We start with the surface the binder covers. It is a mixed patch: target helices offer phenylalanine, isoleucine, leucine and methionine, with arginines, a glutamate and a lysine among them. A strand adds more leucine, a histidine and an arginine, and loops supply asparagine, aspartate and serine. So there is grease to bury, and there are charges to answer.

The target is a metallopeptidase domain-containing protein from Candidatus Bathyarchaeota archaeon, and the stretch shown may be one domain of it.

Target sequence: MNIYLPPPPGAVRYYRSENVEGDAPCLRLDSSYEYALHESNDFQGIFEIVKLSVKECLGTERSGLTLHLRDLPIEVGAFHKIGTDIIVLNRRLIEIALRSGASMAEIKALIFSVLLHEYLHSLGIYGEEEVRLLTYRISRRLFGEDHPVTILARMGPWAVLNRRSNNLT

The binder is a small helical protein of 75 residues.

Starting binder sequence: MEKDYDAIGAEYMTEEQRKKAKEYFEEIKEGIKKRGLPPEKEENFLHFASMIVRSLITTGEIEEAEKFIEEYKKQ

The two are predicted to dock like this:
């Protein structure tokens, strides 16, 4: 049982009662991560939750990163320029999701999922397939299979916007 | 809208930055309220706008923040 408040560094090591493909330690989903995301009110706070989730699930971390917001082409969710301490998040993607009727919970899930993906790259995990797998495993463990964070990790960040391509195209 | 925006981001923002964020947010709030959106949708737009403005100010990107405000007011 963990009663630590957000950000919950030690508290998120709740209990490894489930396996995530293979032998990697996996934090069970608990309300403190879902609660922390629900209560977040800015991009920096969500980014801190991302960093905590990776520290708890993978045991690694990187400090000194600065988050910038820009309008980027729609196909880019975020990027990290190798050799810098900057992650750039595409605010255009998030705004389009909002205008398309995404809930605030879905918006926060989108931000989390995109930042988690780029944060893993910033830690030196360069393979897209490996980053996608890790993003999914961390998301599933912390939020459960059906949470928007996990759905976005599985299907890509455009899933929140991309209803037209689900069935037709 | 009773949220204490002065407390949000205190760990990441200076008092001067929080004051600027509040000023910019009040400007956006008027524009959003004029749209006549359903209350829950209006809340979401306000929440998002607050998040954007605070982030841009935190990184010192004042010109980007002013561009965002102007774009948001036109809609």
């Amino acid at each position: 049982m963990n009663i630590y408040l957000p950000p919950p560094p030690g508290a998120v090591r709740y209990y490894r009662s489930e396996n995530v493909e293979g032998d990697a330690p996996c934090l069970r989903l608990d309300s403190s991560y879902e609660y922390a995301l629900h209560e977040s009110n800015d991009f920096q706070g969500i980014f801190e939750i991302v960093k905590l989730s990776v520290k708890e699930c993978l045991g690694t971390e990187r400090s000194g990163l600065t988050l910038h917001l820009r309008d980027l082409p729609i196909e880019v969710g975020a990027f990290h320029k190798i050799g810098t301490d900057i992650i750039v998040l595409n605010r255009r993607l998030i705004e389009i999701a909002l205008r398309s009727g995404a809930s605030m919970a879905e918006i926060k899930a989108l931000i989390f999922s995109v930042l988690l993906h780029e944060y893993l790259h910033s830690l030196g995990i360069y393979g897209e397939e490996e980053v996608r797998l890790l993003t999914y495993r961390i998301s599933r463990r912390l939020f459960g299979e059906d949470h928007p964070v996990t759905i976005l990790a599985r299907m890509g960040p455009w899933a929140v916007l991309n209803r037209r391509s689900n069935n037709l195209t | 809208m009773e949220k204490d925006y002065d407390a949000i981001g205190a760990e990441y923002m200076t008092e001067e930055q929080r004051k600027k964020a509040k000023e910019y947010f009040e400007e956006i709030k008027e524009g959003i309220k004029k749209r006549g959106l359903p209350p829950e949708k209006e809340e979401n737009f306000l929440h998002f706008a607050s998040m954007i403005v605070r982030s841009l100010i935190t990184t010192g990107e004042i010109e980007e923040a002013e561009k965002f405000i102007e774009e948001y007011k036109k809609q």

Everything you hear about structure or binding is computed: the complexes are predicted, and each variant is judged on its predicted interface, with no laboratory measurement. Whether any of these designs really binds is unknown.

In the starting model, the binder's second helix does most of the work. Its Phe45, Phe48, Met51 and Ile52 lie against target residues such as Phe43, Ile94 and Leu98. At the edge, binder Glu61 pairs with target Arg70, and binder Glu64 with target Arg91. Each round tries one or two changes on the incumbent, the best design so far.

The first round changes two loop residues of the binder, Lys3→Leu and Gly9→Gln. Once this double variant is considered, binding to the target is expected to decrease relative to the incumbent, which stays. Before, Lys3 hydrogen-bonds to target Asn41, and Gly9 only grazes Asp42. Afterwards neither position holds a steady contact, and Ile8 loses Asn41 as well. Leucine's nonpolar side chain can't replace a lysine's hydrogen bond, which may be part of the cost, but the pair is not separated.

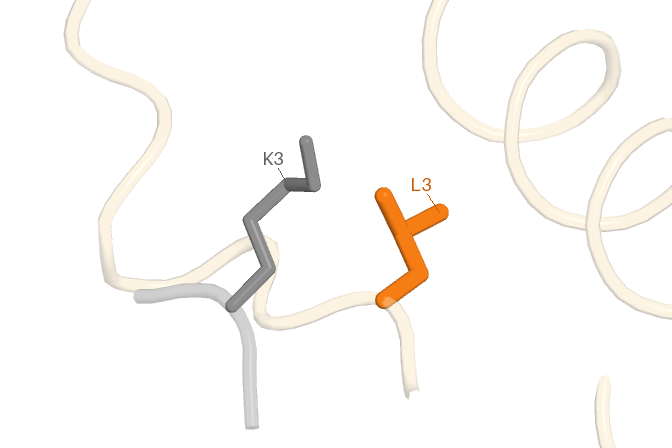
Lys3→Leu, with the old side chain in gray and the new one in orange; no target residue, which would be blue, lies close enough to be drawn. Dashes in these pictures mark polar contacts in a single prediction; the discussion ignores those that don't recur across predictions.

Next come Arg35→Tyr in the first helix and Phe45→Tyr in the second. Were the binder to take on both, the predicted result would be an improvement in binding, and this pair becomes the incumbent. Arg35 starts out near target Arg99, like charge facing like, and Tyr35 makes no steady contact. Tyr45 keeps the packing of Phe45 on Leu98 and Arg99. Relief of that repulsion is a plausible reason, though the two changes arrive together. Elsewhere, binder Phe68 and Glu71 now reach target Arg91.

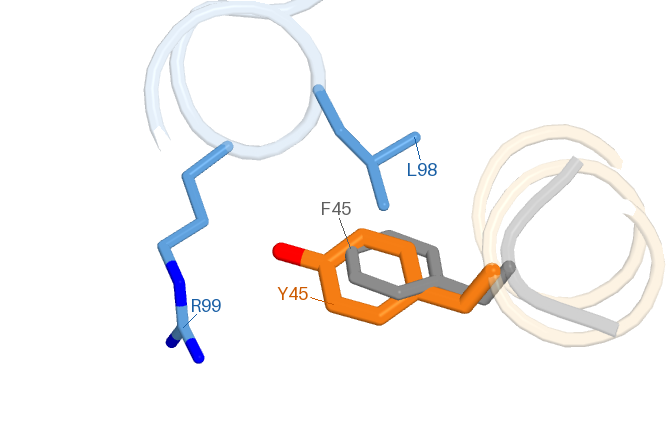
Phe45→Tyr beside target residues Leu98 and Arg99.

Now the third helix, with Phe68→Gly and Glu71→Leu. Here's the takeaway for the pair: predicted binding deteriorates badly, and the incumbent stands. In the incumbent, Phe68 lies on target Arg91 and Glu71 forms a salt bridge with the same arginine, despite sitting near the acidic Asp71 and Glu95. The model can't place the new variant reliably, so there are no new contacts to read. Glycine has no side chain to pack and leucine has no charge to pair, so Arg91 probably loses partners.

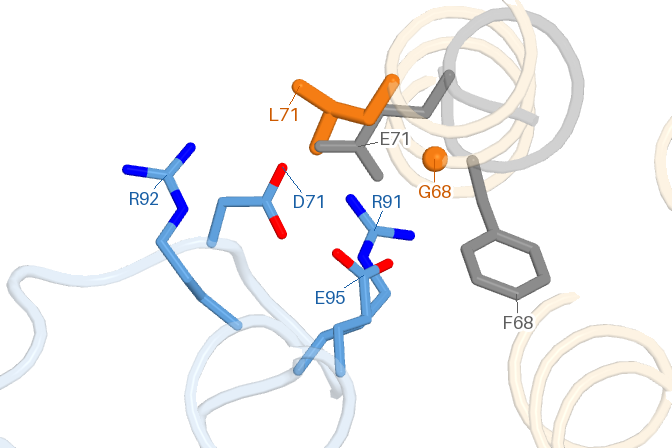
Phe68→Gly and Glu71→Leu, with target residues Asp71, Arg91, Arg92 and Glu95.

The next round takes Gly9→Asp and Glu61→Arg, both in binder loops. Once this variant is considered, binding is expected to decrease sharply relative to the incumbent, which is kept. Gly9 has only a marginal contact with target Asp42, whereas Glu61 packs on His68 and forms a salt bridge with Arg70. The variant has no dependable predicted pose. Each change plausibly sets like charge near like, aspartate by Asp42 and arginine by Arg70, and we can't say which matters more.

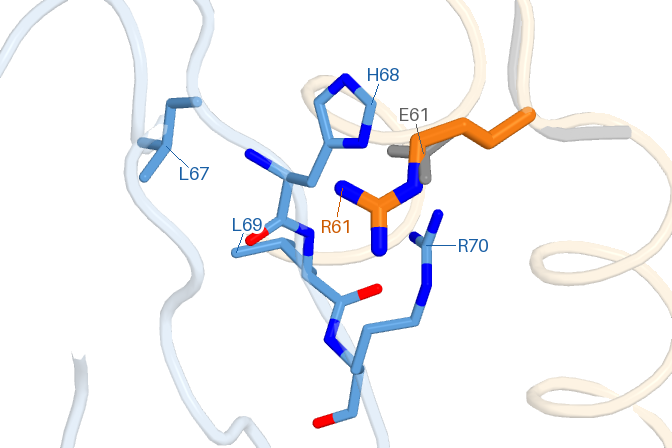
Glu61→Arg, laid onto the earlier design's pose, near target residues Leu67, His68, Leu69 and Arg70.

Position 61 comes up again, as Tyr12→Phe with Glu61→His. Were the binder to take on both changes, the predicted result would be a severe loss of binding, so the incumbent stays. Tyr12, in a loop, packs on target Gln44, and Glu61 has the roles we have just seen. Again the model settles on no trustworthy arrangement. Histidine doesn't bring glutamate's negative charge to Arg70, a likely part of the problem, but the loss of Tyr12's hydroxyl can't be ruled out.

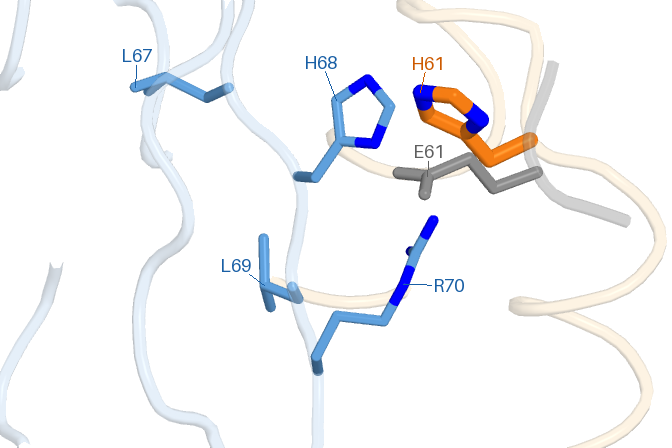
Glu61→His near target residues Leu67, His68, Leu69 and Arg70.

A single change follows in the third helix, Glu64→Ala. Here's the takeaway: predicted binding deteriorates by a wide margin, and the incumbent is unchanged. Glu64 packs on target Arg70 and forms a salt bridge with Arg91. With alanine, the predicted pose is no longer reliable. Alanine is small and nonpolar, so it can neither reach nor satisfy polar neighbors as glutamate does, and that probably hurts.

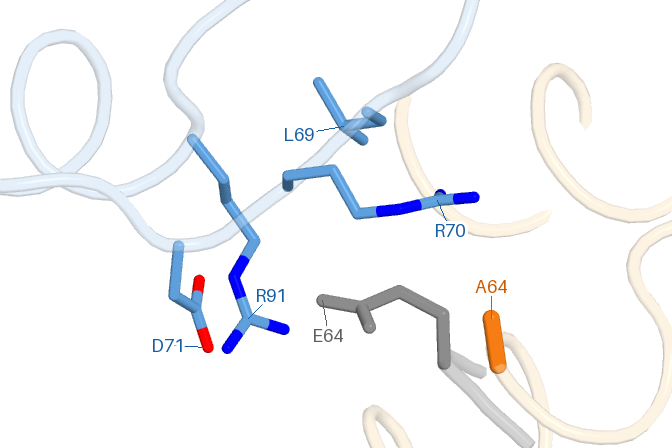
Glu64→Ala, with target residues Leu69, Arg70, Asp71 and Arg91.

The following round pairs Glu2→Ser in the loop at the binder's start with His47→Phe in the second helix. Once this variant is considered, binding is expected to increase relative to the incumbent, and it takes over that role. Position 2 has no steady contact before or after. His47 hydrogen-bonds to target Asn41 and packs on Met104; Phe47 packs on both and adds Lys108. The neighboring Phe48 also gains Met104 and Lys108 while letting go of Glu95. A nonpolar aromatic ring plausibly suits Met104 better than histidine does, though the serine travels with it.

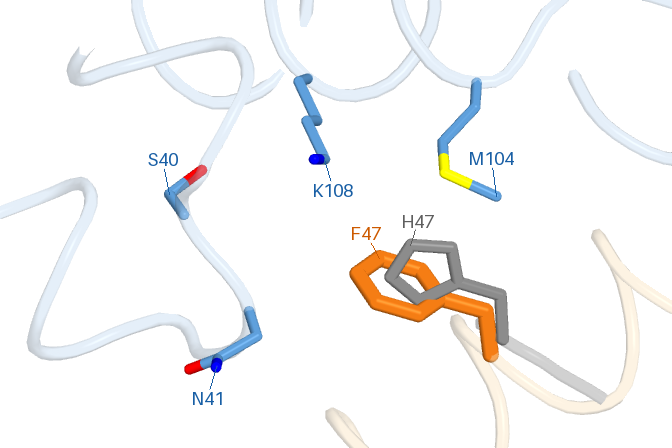
His47→Phe, with target residues Ser40, Asn41, Met104 and Lys108.

Staying on the second helix, we take Arg54→Lys and Leu56→Phe. Were the binder to take on this pair, the predicted result would be a heavy loss of binding, and the incumbent holds. The side chain of Arg54 hydrogen-bonds to the backbone of target Asn41; Lys54 packs on Asp42 instead. Position 56 stays on Leu69 either way. Phe48, meanwhile, lets go of Met104, Ile107 and Lys108. Lysine keeps the positive charge but not the hydrogen bond, which may explain some of the drop.

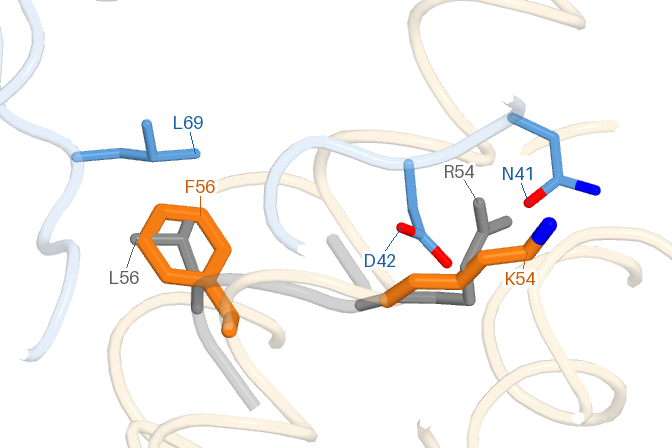
Arg54→Lys and Leu56→Phe, with target residues Asn41, Asp42 and Leu69.

Back to the loop near the binder's start, for Asp6→Asn. Here's the takeaway for this one: predicted binding deteriorates, and the incumbent stays. The change removes a negative charge, yet neither aspartate nor asparagine has a steady contact with the target. The contacts simply don't explain this result.

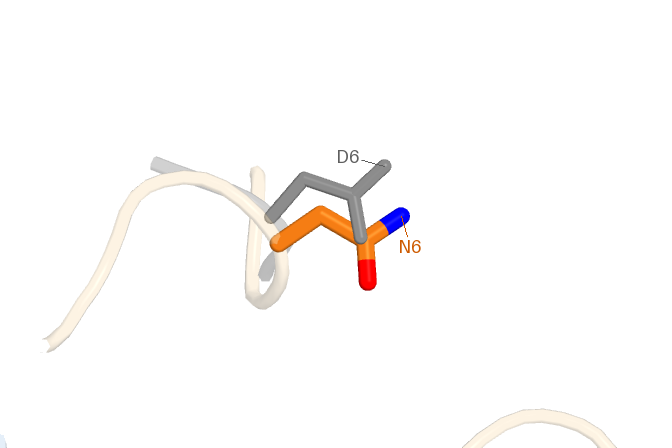
Asp6→Asn, with no target residue close enough to be drawn.

Now Asn44→His, at the beginning of the second helix. Once the variant is considered, binding is expected to decrease greatly relative to the incumbent, which remains in place. Asn44 packs on target Met104; His44 keeps that and adds Ser103. But contacts fade elsewhere: Ser55 from Phe43, Glu61 from His68 and Phe68 from Arg91. The bulkier ring may disturb how the binder sits, so a local gain need not be a gain overall.

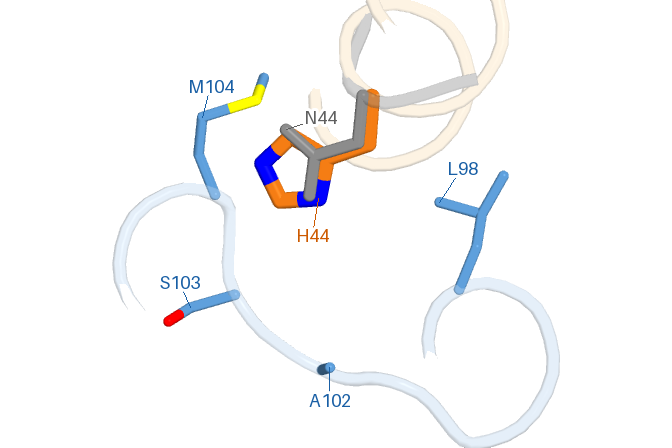
Asn44→His, with target residues Leu98, Ala102, Ser103 and Met104.

Phe47→Tyr comes next, together with Leu56→Met. Were the binder to take on both, the predicted result would be a large loss of binding, so the incumbent is kept. Tyr47 still packs on target Asn41 and Met104 but gives up Lys108. Met56 holds on to Leu69 and adds Arg91. Arg54 loses its hydrogen bond to the backbone of Asn41. Tyrosine's hydroxyl puts a polar group into a mostly nonpolar contact, a possible cost, though the methionine may share the blame.

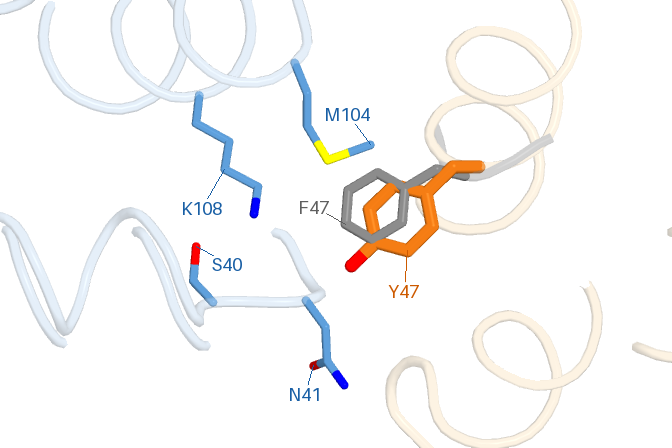
Phe47→Tyr, with target residues Ser40, Asn41, Met104 and Lys108.

Two more second-helix positions change together, Tyr45→Leu and Met51→Lys. Here's the takeaway for the pair: predicted binding deteriorates drastically, and the incumbent carries on. Tyr45 packs on target Leu98, while Met51 rests on Asn41, Asp42 and Phe43. No confident placement survives the swap. Lysine brings a charge to a spot beside the nonpolar Phe43, and leucine gives up an aromatic ring; either could contribute.

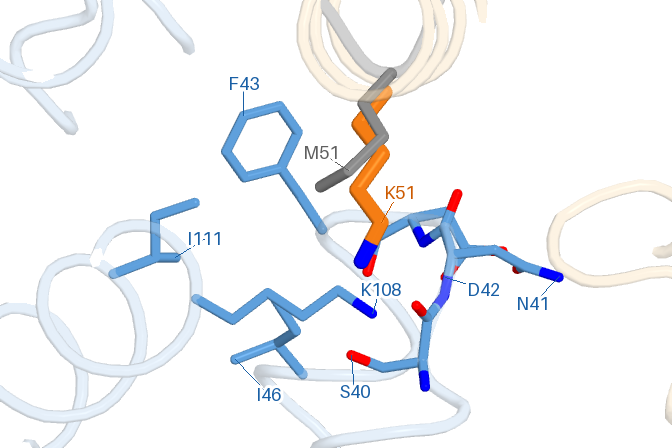
Met51→Lys, laid onto the earlier design's pose, with target residues Ser40, Asn41, Asp42, Phe43, Ile46, Lys108 and Ile111.

The two edge glutamates now change at once, Glu61→Asn and Glu64→Asn. Once this variant is considered, binding is expected to fall far below the incumbent, which stays. Glu61 pairs with target Arg70 and Glu64 with Arg91, and each also packs nearby. The prediction gives no firm pose for the variant. Asparagine is polar but shorter and uncharged, so both salt bridges become impossible, a likely reason for the pair's joint failure.

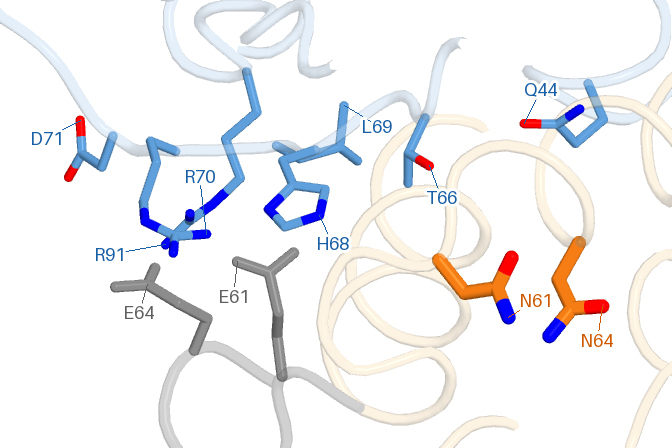
Glu61→Asn and Glu64→Asn, laid onto the earlier design's pose, with target residues Gln44, Thr66, His68, Leu69, Arg70, Asp71 and Arg91.

Position 64 returns alone, as Glu64→Gln. Were the binder to take on this change, the predicted result would be no real change in binding, and the incumbent is retained. The salt bridge to target Arg91 goes, and Gln64 makes only light contact with Arg70 and Asp71. In return, Lys3 hydrogen-bonds to Asn41 and Glu61 to His68. Glutamine is about as long as glutamate and still polar, which may be enough here, even without the charge.

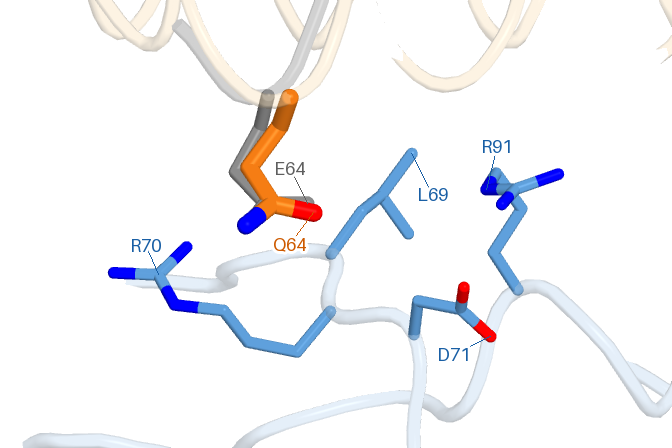
Glu64→Gln, with target residues Leu69, Arg70, Asp71 and Arg91.

Next, Arg54→His joins Tyr72→Lys in the third helix. Here's the takeaway for the two: predicted binding deteriorates severely, and the incumbent stands. His54 has no steady contact, so the hydrogen bond to the backbone of target Asn41 is gone. Lys72 gains a salt bridge with Glu95, where Tyr72 makes only slight contact with Glu95 and Leu98. Meanwhile Ser55 loses Phe43 and Leu69, and Leu56 loses Leu69. The new salt bridge evidently doesn't compensate in the model, perhaps because Arg54's anchor is missing.

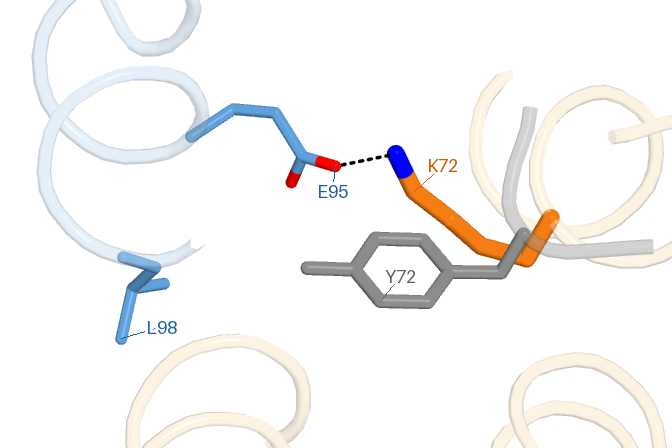
Tyr72→Lys, with target residues Glu95 and Leu98.

Arg54→Tyr then tests that position by itself. Once the variant is considered, binding is expected to decrease relative to the incumbent, which is kept. Tyr54 finds no steady partner on the target, and again the hydrogen bond to Asn41's backbone disappears. Leu56 also leaves Leu69, and Glu61 leaves His68. With nothing else altered, the loss does belong to position 54, and the missing hydrogen bond is the likeliest reason.

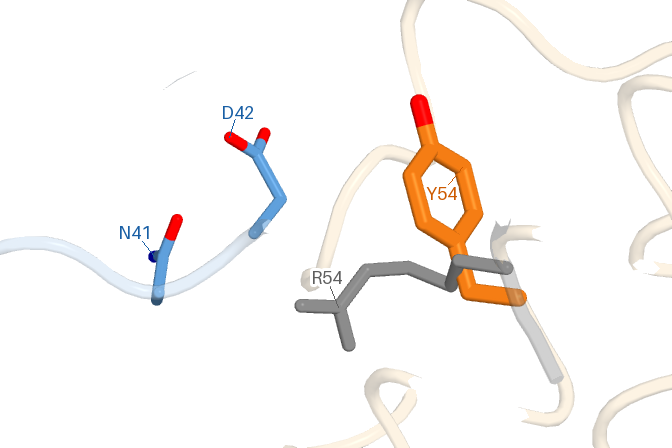
Arg54→Tyr, with target residues Asn41 and Asp42.

In the third helix we try Phe68→Tyr. Were the binder to take on this change, the predicted result would be an improvement in binding, and it becomes the new incumbent. Phe68 packs on target Arg91, and so does Tyr68. The contacts therefore don't show where the gain comes from. Tyrosine keeps the aromatic ring and adds a polar hydroxyl, which may suit a charged neighborhood.

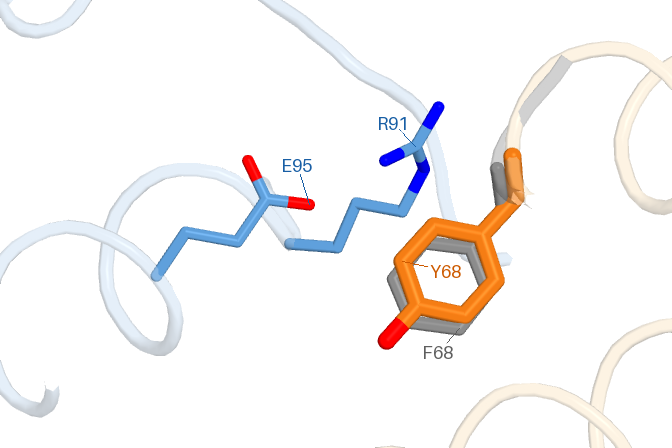
Phe68→Tyr, with target residues Arg91 and Glu95.

Then Asn44→Gln comes with Tyr45→Trp, side by side on the second helix. Here's the takeaway for the pair: predicted binding holds about steady, so the incumbent is not replaced. Gln44 trades Met104 for Leu98, and its side chain hydrogen-bonds to the backbone of target Ala102 and Ser103. Trp45 stays on Leu98 and adds Arg99. These extra contacts bring no clear predicted benefit; the losses and gains may simply offset each other.

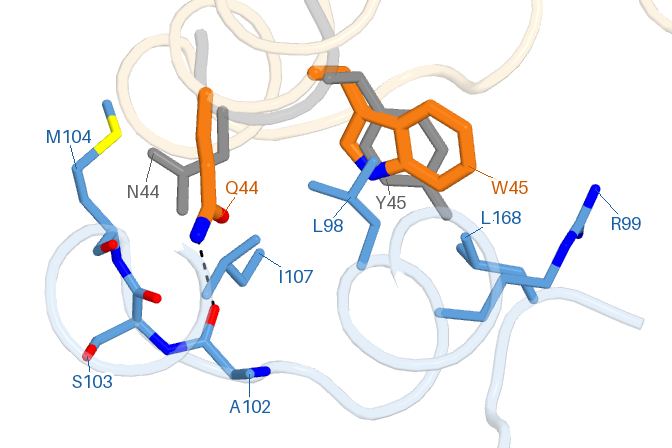
Asn44→Gln and Tyr45→Trp, with target residues Leu98, Arg99, Ala102, Ser103, Met104, Ile107 and Leu168.

That leaves the Phe68→Tyr design as the overall best, predicted to be far better than the starting binder. It carries Glu2→Ser, Arg35→Tyr, Phe45→Tyr, His47→Phe and Phe68→Tyr.

Final binder sequence: MSKDYDAIGAEYMTEEQRKKAKEYFEEIKEGIKKYGLPPEKEENYLFFASMIVRSLITTGEIEEAEKYIEEYKKQ

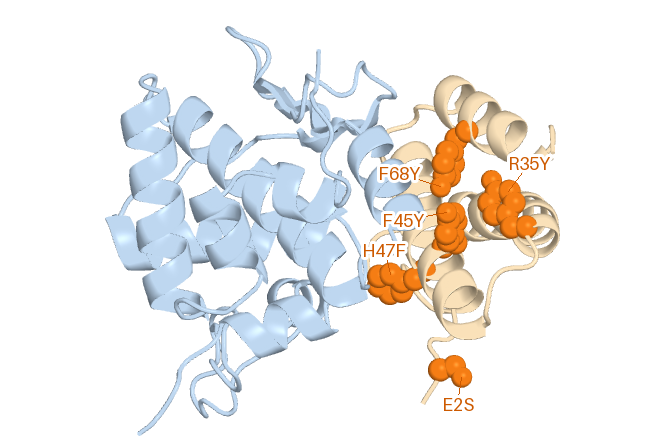
The whole final complex, with the target in pale blue, the binder in pale orange, and the side chains that differ from the start as orange spheres.

So what does this target want from a binder? The predictions favor a nonpolar core on the second helix. Phe48 covers target Ile94, Leu98, Met104, Ile107 and Ile111, while Met51 and Ile52 meet Phe43. Phenylalanine at 47 fits beside Met104 and Lys108. At 45, aromatic residues fare well and leucine appears in a failed pair, so a ring looks sensible there, without proof.

Around that core, specific polar partners seem to matter. Arg54 has the clearest case: lysine, histidine and tyrosine all lose its hydrogen bond to Asn41's backbone, and all are predicted to do worse, tyrosine on its own. At 64, a long polar side chain is favored; glutamine matches glutamate, while alanine fails. Glu61 faces Arg70, and every replacement tried there does badly, but always alongside another change. At 68, an aromatic ring on Arg91 is favored, with tyrosine ahead of phenylalanine.

As for what to avoid, the predictions advise against histidine at 44, alanine at 64 and anything that gives up Arg54. They also suggest caution about positive charge facing Arg70 or Arg99, and about lysine beside Phe43, though those cases come from paired changes. And they warn against judging a change by its nearest contact alone: a new salt bridge at 72 and extra packing at 44 both appear in variants predicted to bind far worse.